A nanobody against a WYL domain-containing protein from Cohnella

A phenylalanine on one of its strands marks the binding site on this WYL domain-containing protein from Cohnella. Nearby lie aliphatic side chains and a glutamine whose backbone offers hydrogen bonds. All structures and verdicts on binding here were computed, and none was tested by experiment.

Target sequence: MNKIPGLDFENFIGRKVDLIYVDTRGKFSQRRVDLYAIRNGKARVFDFNKRGFRTLAIERILAIQAVKPVAVG

Starting nanobody: QVQLVETGGGLVQTGGSLRLSCKASGRTSSISVMGWFRQAPGKERDFVAKIDFNLDSTTYADSVKGRFTISRDNASNMVYLLMNNLKPEDTAVYYCAAARFLPGGNSRPGDNEYWGQGTQVTVSS

The two are predicted to dock like this:
Amino acid sequence: MNKIPGLDFENFIGRKVDLIYVDTRGKFSQRRVDLYAIRNGKARVFDFNKRGFRTLAIERILAIQAVKPVAVG
Amino acid sequence: QVQLVETGGGLVQTGGSLRLSCKASGRTSSISVMGWFRQAPGKERDFVAKIDFNLDSTTYADSVKGRFTISRDNASNMVYLLMNNLKPEDTAVYYCAAARFLPGGNSRPGDNEYWGQGTQVTVSS
């Protein structure tokens, strides 16, 4: 019985996050994204390095943390 | 730098159990995730299980869910993979992996990952 993938990530929806992602070749990358939605085992994000929307597989997100806002004067 | 050493692999009959261990040493205090991957001959390296240290949560590949359990010992920087009800398709080299977040957001592939040398698990019919 599958649990709903990404349920433990729901607190990050609407936030800018750093995540560690593993690609299909087994290579890790750290990505900074805006996380918009989680549906059907997928995360919809805006990737700031690639300047585009991407769909990431939740099972490939190995770790996630919120990006702390830069302090403003 | 982080070094990862796997132990506990071996030959086991179908239906048997094994417990893999991974010890992390070196600069381990900022590791954010540890997990297990496996690679069978002629196949790509597949995800098996992970512990996200920030969320204190575990995730499993569908093919091992209910049979494998990942756990950790914070005091010893050990991560374990208990593998029950083993099947011939579980035969693979099992790799421990760890990662940490790097400053500055995005990283190149391979900049924030550490791998062990692997331990062979063979499940006989």
């Amino acid at each position: 019985m599958n649990k709903i993938p990404g349920l433990d990530f729901e607190n990050f929806i609407g936030r800018k996050v750093d995540l560690i992602y593993v690609d299909t070749r087994g290579k890790f990358s750290q990505r900074r994204v805006d996380l918009y939605a989680i549906r059907n085992g997928k995360a919809r994000v805006f990737d700031f390095n690639k300047r585009g929307f991407r769909t990431l597989a939740i099972e490939r997100i190995l770790a996630i943390q919120a990006v702390k806002p830069v302090a403003v004067g | 730098q982080v070094q990862l050493v796997e132990t506990g692999g071996g030959l086991v009959q179908t239906g048997g159990s094994l417990r893999l261990s991974c010890k992390a040493s070196g600069r381990t205090s900022s590791i954010s995730v540890m997990g297990w991957f496996r690679q069978a001959p002629g196949k790509e390296r597949d995800f098996v299980a992970k512990i996200d240290f920030n969320l204190d949560s575990t995730t499993y590949a569908d093919s091992v869910k209910g049979r494998f359990t990942i756990s950790r010992d914070n005091a010893s920087n050990m991560v374990y993979l208990l593998m029950n009800n083993l099947k011939p398709e579980d035969t693979a080299v099992y790799y421990c992996a760890a990662a940490r977040f790097l400053p500055g957001g995005n990283s190149r592939p391979g900049d924030n990952e550490y791998w062990g040398q692997g331990t062979q698990v063979t499940v006989s019919s």

Numbering runs sequentially along each chain and follows no antibody scheme. At the start, that phenylalanine, the target's F28, was surrounded by the binder's F37, A97, A99, E113 and W115. The binder's F101 lay across the target's I20 and its neighbours, while V33, F47 and K50 met the target's L62. Every edit was made in the binder and judged against the incumbent, the best design so far.

The first variant, A97→S with E113→G in CDR3, ranked better and became the incumbent. Both positions had rested against the target's F28, and the glutamate had hydrogen-bonded to its backbone; the replacements only grazed it. Meanwhile the framework residues E44, R45 and F47 gained contacts with the target's T24, R60 and E59, respectively. Removing a long, charged side chain may have let the nanobody settle differently, though neither edit was isolated.

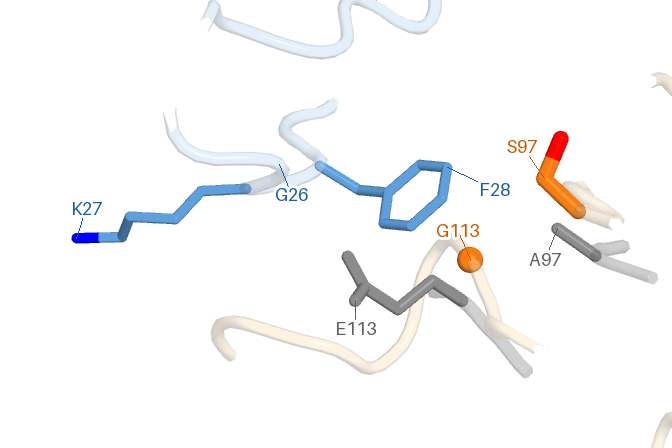
E113→G and A97→S beside the target's G26, K27 and F28, with old side chains gray, new ones orange and target residues blue. In every panel, a dashed line is a polar contact in that particular model; only those that persist from model to model count as bonds in the text.

With D52→T in CDR2 and P109→G in CDR3, predicted binding was essentially unchanged. Neither position held a steady contact before or after, which probably explains the indifference. The edits were dropped.

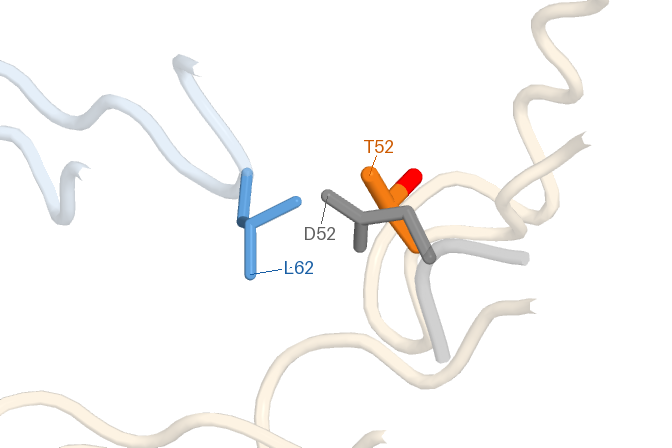
D52→T near the target's L62.

Combining V33→F in CDR1 with F101→W and G113→L in CDR3 gave a variant that ranked far worse. No reliable binding arrangement emerged. All three edits added bulk: at the target's L62, at the patch around I20, and beside F28. Crowding is plausible, but could not be traced to one site.

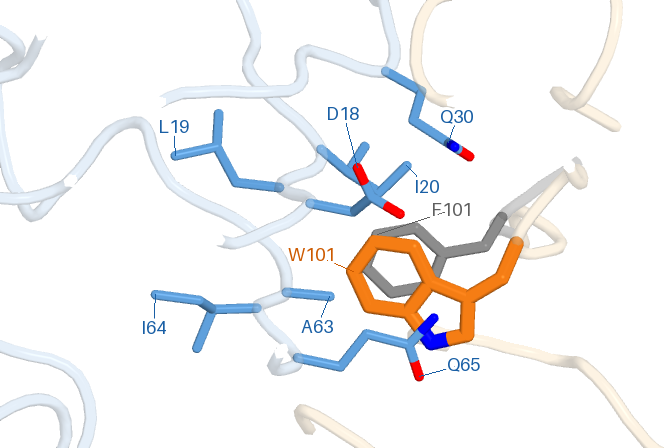
F101→W with the target's D18, L19, I20, Q30 and A63 to Q65.

T58→S in CDR2, together with R100→Y and F101→I in CDR3, reduced predicted binding. Isoleucine kept much of the phenylalanine's footprint but missed the target's L19 and Q30. Serine lost a faint touch on P5 and G6, and tyrosine stayed as peripheral as arginine had been. The thinner contact may have mattered, but the edits were not separated.

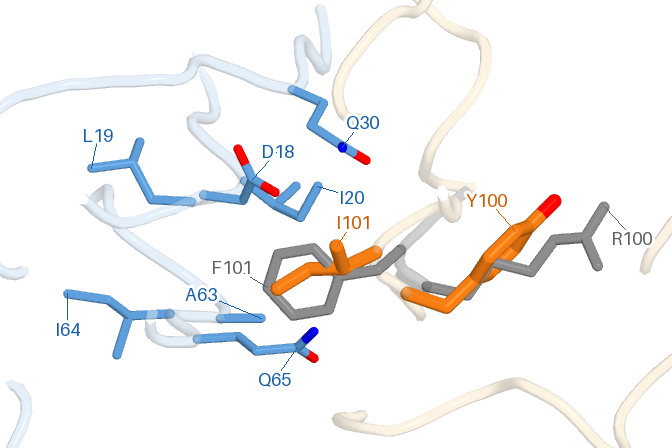
F101→I and R100→Y with target residues including I20, Q30 and A63.

A variant carrying L55→P in CDR2 and S97→A and P109→G in CDR3 was predicted to bind more tightly, and all three edits were kept. The contacts do not explain the gain. Positions 55 and 109 remained clear of the target, the restored alanine only brushed its F28, and the binder's K50 lost a hydrogen bond to the backbone of the target's I61. Proline restricts a backbone and glycine frees it, so loop shape may have contributed.

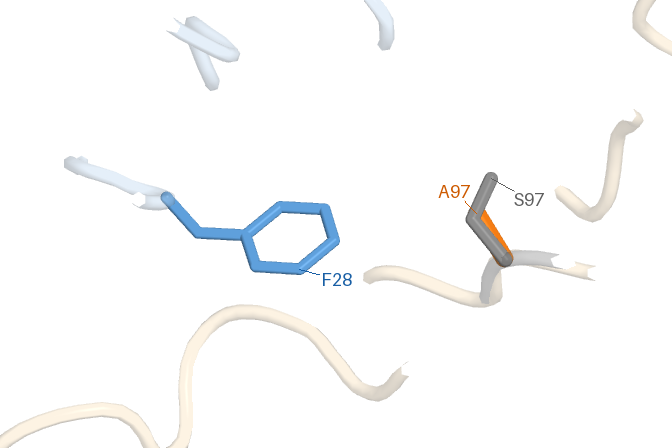
S97→A beside the target's F28.

T59→H in CDR2 ranked about level with the incumbent and was not retained. Where threonine had no steady partner, histidine lay against the target's G6 and L7 and hydrogen-bonded to the G6 backbone. Extra contact with this loop near the target's N-terminus brought no evident benefit.

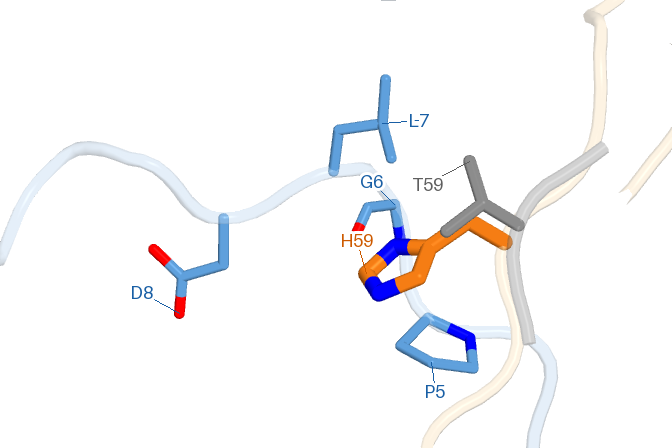
T59→H beside the target's P5, G6, L7 and D8.

F101→I, this time alone, left predicted binding about the same, and phenylalanine stayed. Isoleucine again gave up the target's L19 and Q30 while covering D18, I20 and A63 to Q65, and the binder's N112 lost its bond to the Q30 backbone. A branched hydrophobic group could apparently stand in for the ring, so this edit alone probably did not explain the earlier decline.

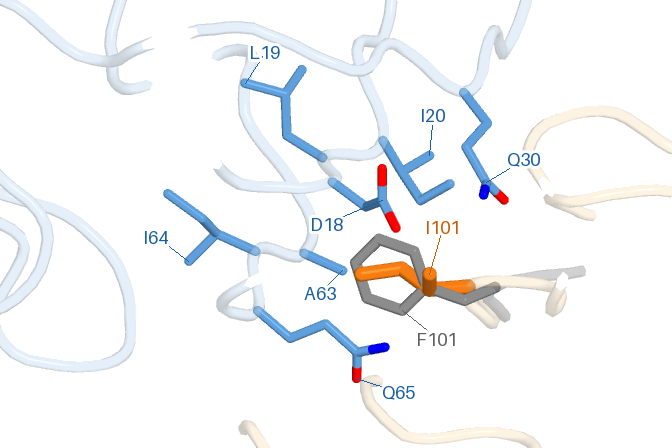
F101→I with the target's D18, L19, I20, Q30 and A63 to Q65.

R100→L in CDR3 made no appreciable difference to the ranking and was set aside. Leucine, like arginine, only skimmed the target's I20 and Q30, although the binder's N112 picked up a contact with the target's S29. The positive charge seemed dispensable.

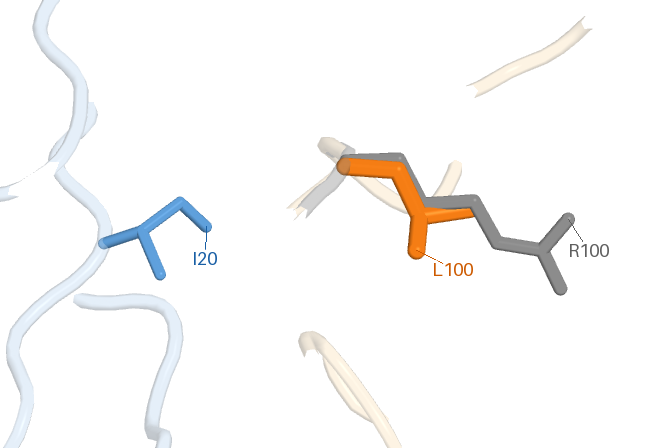
R100→L near the target's I20.

When D56→N in CDR2 was joined with F101→I and G113→E, predicted binding fell sharply. The complex could not be modelled with confidence. The isoleucine had been tolerated alone and D56 had no steady contact, so suspicion fell on returning glutamate to the space beside the target's F28, although the starting design had accommodated it.

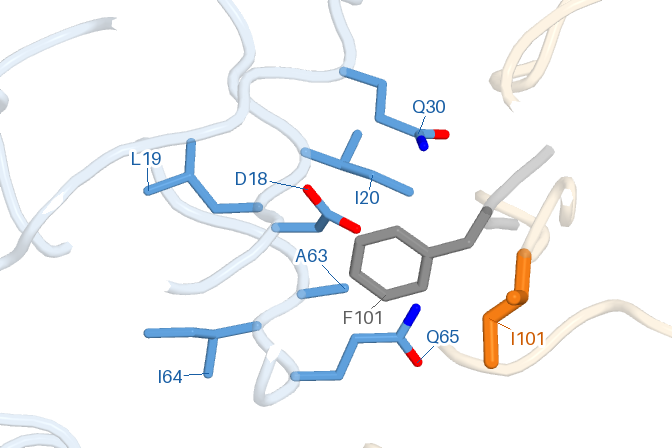
F101→I, with the variant overlaid on the earlier design's pose, among target residues including I20, Q30 and A63.

The pair T59→M and G113→N also ranked far worse. Methionine reached the target's I58 and E59, and asparagine pressed against F28, which glycine had only grazed. The binder's N112, however, lost both its packing and its backbone hydrogen bond with the target's Q30. A side chain at 113 may have displaced this part of CDR3, though the methionine could share responsibility.

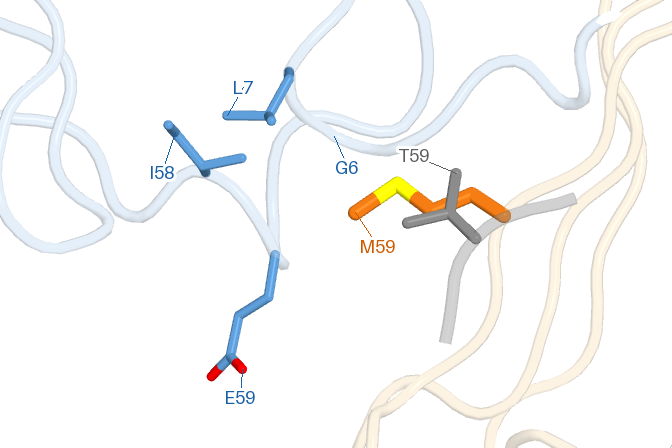
T59→M with the target's G6, L7, I58 and E59.

Three CDR3 edits, A99→S, F101→S and G113→P, produced a variant predicted to bind far more weakly. It had no dependable placement on the target. The serines put small polar groups where alanine and phenylalanine had covered the target's I20, and proline constrained the backbone near F28. Any of these could have been damaging.

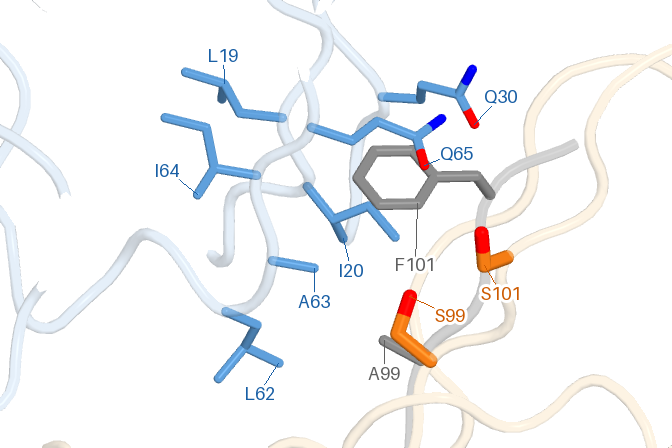
F101→S and A99→S, with the variant overlaid on the earlier design's pose, near target residues including I20, Q30 and L62.

S32→G in CDR1 with D52→L in CDR2 neither improved nor reduced predicted binding appreciably. Glycine lost serine's slight contact with the target's A63, while leucine, replacing an aspartate that had skirted L62, settled against A63. The binder's K50 regained its bond to the target's I61 backbone. The incumbent stood.

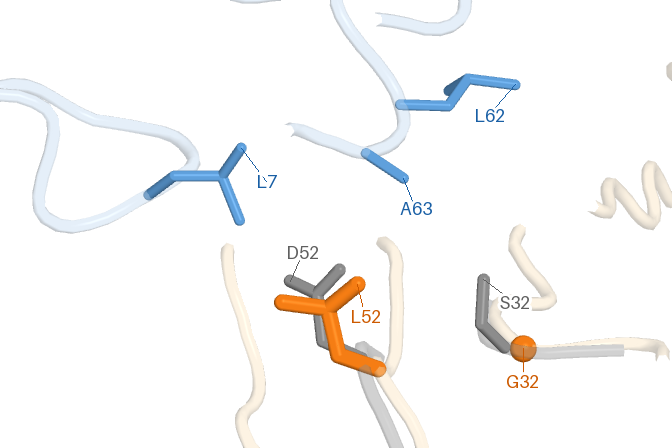
D52→L and S32→G near the target's L7, L62 and A63.

The ranking also held steady for G105→V in CDR3, which was not adopted. Glycine had lightly touched the target's Q30, whereas valine leaned on R32. There was evidently room for a side chain, but a hydrophobic contact with a flexible, charged residue may be worth little.

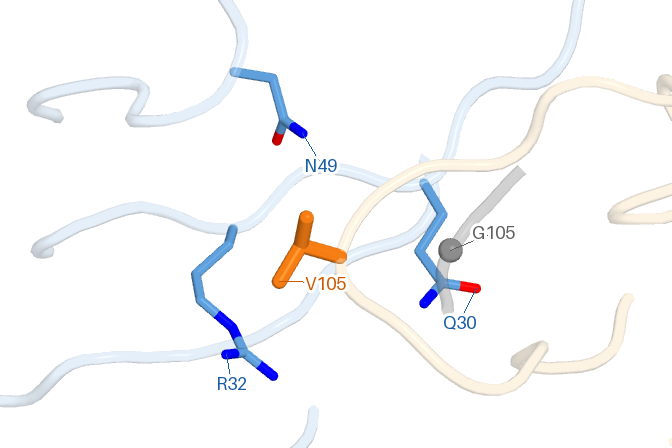
G105→V with the target's Q30, R32 and N49.

F101→T on its own ranked worse. Threonine held none of the ring's contacts, and the nanobody shifted. The binder's L102 moved onto the target's D18, I20 and Q30, but hydrogen bonds from L102 and N112 to Q30, and from K50 to the target's L62, disappeared. Threonine is branched like isoleucine, yet smaller and polar, which suggests that this patch needed enough hydrophobic bulk to hold the loop in place.

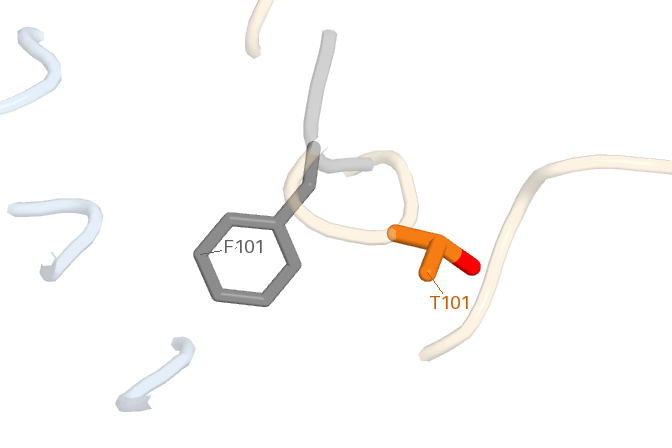
F101→T, with the old binder overlaid on the new pose and no target residue near enough to be drawn.

With the single CDR3 edit A97→V, predicted binding improved, and the variant became the incumbent. Valine packed against the target's F28, which alanine had scarcely reached; its two additional methyl groups probably filled a gap beside the ring. The binder's K50 traded packing against the target's L62 for a hydrogen bond to the I61 backbone, and the binder's T59 came to rest on the target's G6.

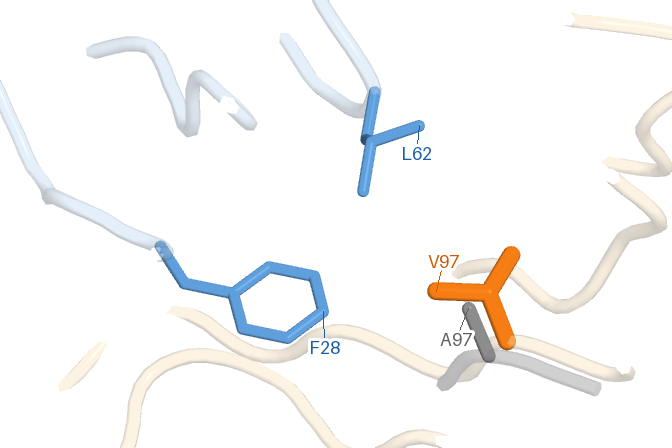
A97→V with the target's F28 and L62.

A99→L, F101→Y and Y114→M, all in CDR3, together ranked far worse. Leucine added the target's F28 to alanine's contacts with I20 and L62. Tyrosine gained a hydrogen bond to the I64 backbone but lost L19, and position 114 remained marginal to F28. The nanobody shifted, pulling its V33, F37 and E44 away from the target's L62, V22 and T24, respectively. Added bulk at the centre may have levered these contacts apart.

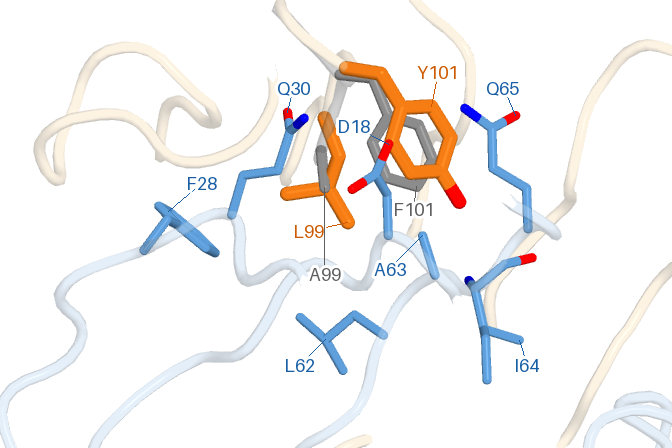
F101→Y and A99→L among target residues including F28, L62 and I64.

Predicted binding was little changed by T59→S, so threonine remained. Serine let go of the target's G6 and L7, and the binder's K50 lost its bond to the target's I61 backbone. As with histidine, contact with this loop seemed to count for little.

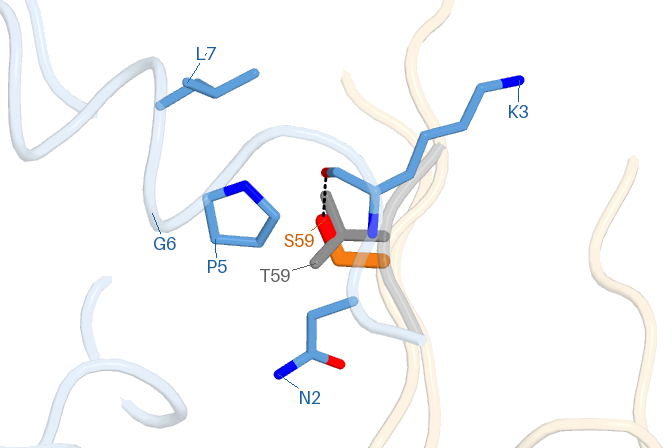
T59→S near the target's N2, K3, P5, G6 and L7.

The variant with S32→A and G113→E was predicted to bind much more weakly. No trustworthy pose was found. Serine had only brushed the target's A63, and its removal had been tolerated in an earlier pair of edits, so the glutamate beside F28 was the likelier cause. Every variant that replaced G113 had ranked far worse, although each also carried other edits.

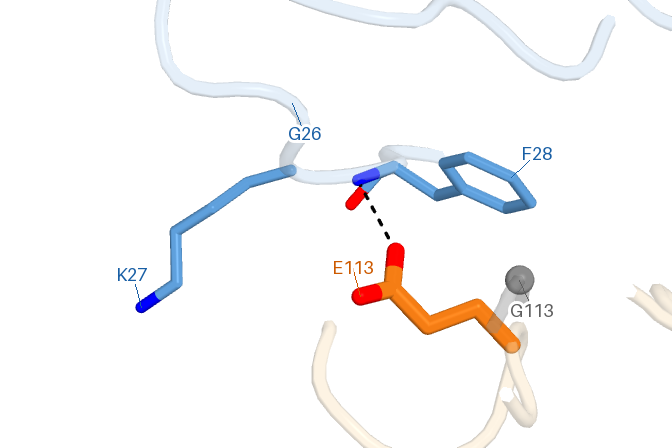
G113→E beside the target's G26, K27 and F28.

The best design overall differed from the start by L55→P, A97→V, P109→G and E113→G. It ranked far better than the starting nanobody, and its interface was predicted with confidence.

Final nanobody: QVQLVETGGGLVQTGGSLRLSCKASGRTSSISVMGWFRQAPGKERDFVAKIDFNPDSTTYADSVKGRFTISRDNASNMVYLLMNNLKPEDTAVYYCVAARFLPGGNSRGGDNGYWGQGTQVTVSS

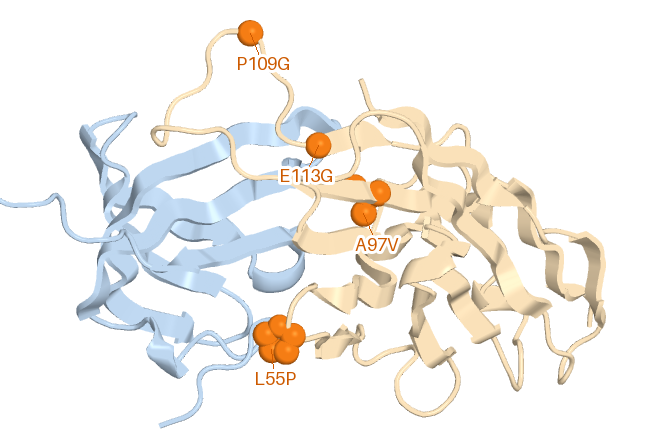
The final complex, with the target pale blue, the binder pale orange and side chains that differ from the start as orange spheres.

The predictions favor a binder that meets the target's F28 with a compact hydrophobic side chain at 97, best valine among those tried, alongside W115 and with glycine at 113. They favor a substantial hydrophobic residue at 101, phenylalanine or isoleucine, over the target's I20 and A63 to Q65, with a small alanine at 99 against I20 and L62. In the final model, the binder's V33 and F37 also covered the target's L62, L102 and N112 hydrogen-bonded to Q30, K50 bonded to the backbone of I61 and L62, and E44 and D46 formed salt bridges with R60, though these contributions were not tested singly.

The predictions disfavor a small polar residue at 101 and, on the evidence of combined edits, any replacement of G113 or added bulk at 33 and 99. Extra contacts at the rim, from positions 52, 59 or 105, earned no predicted advantage.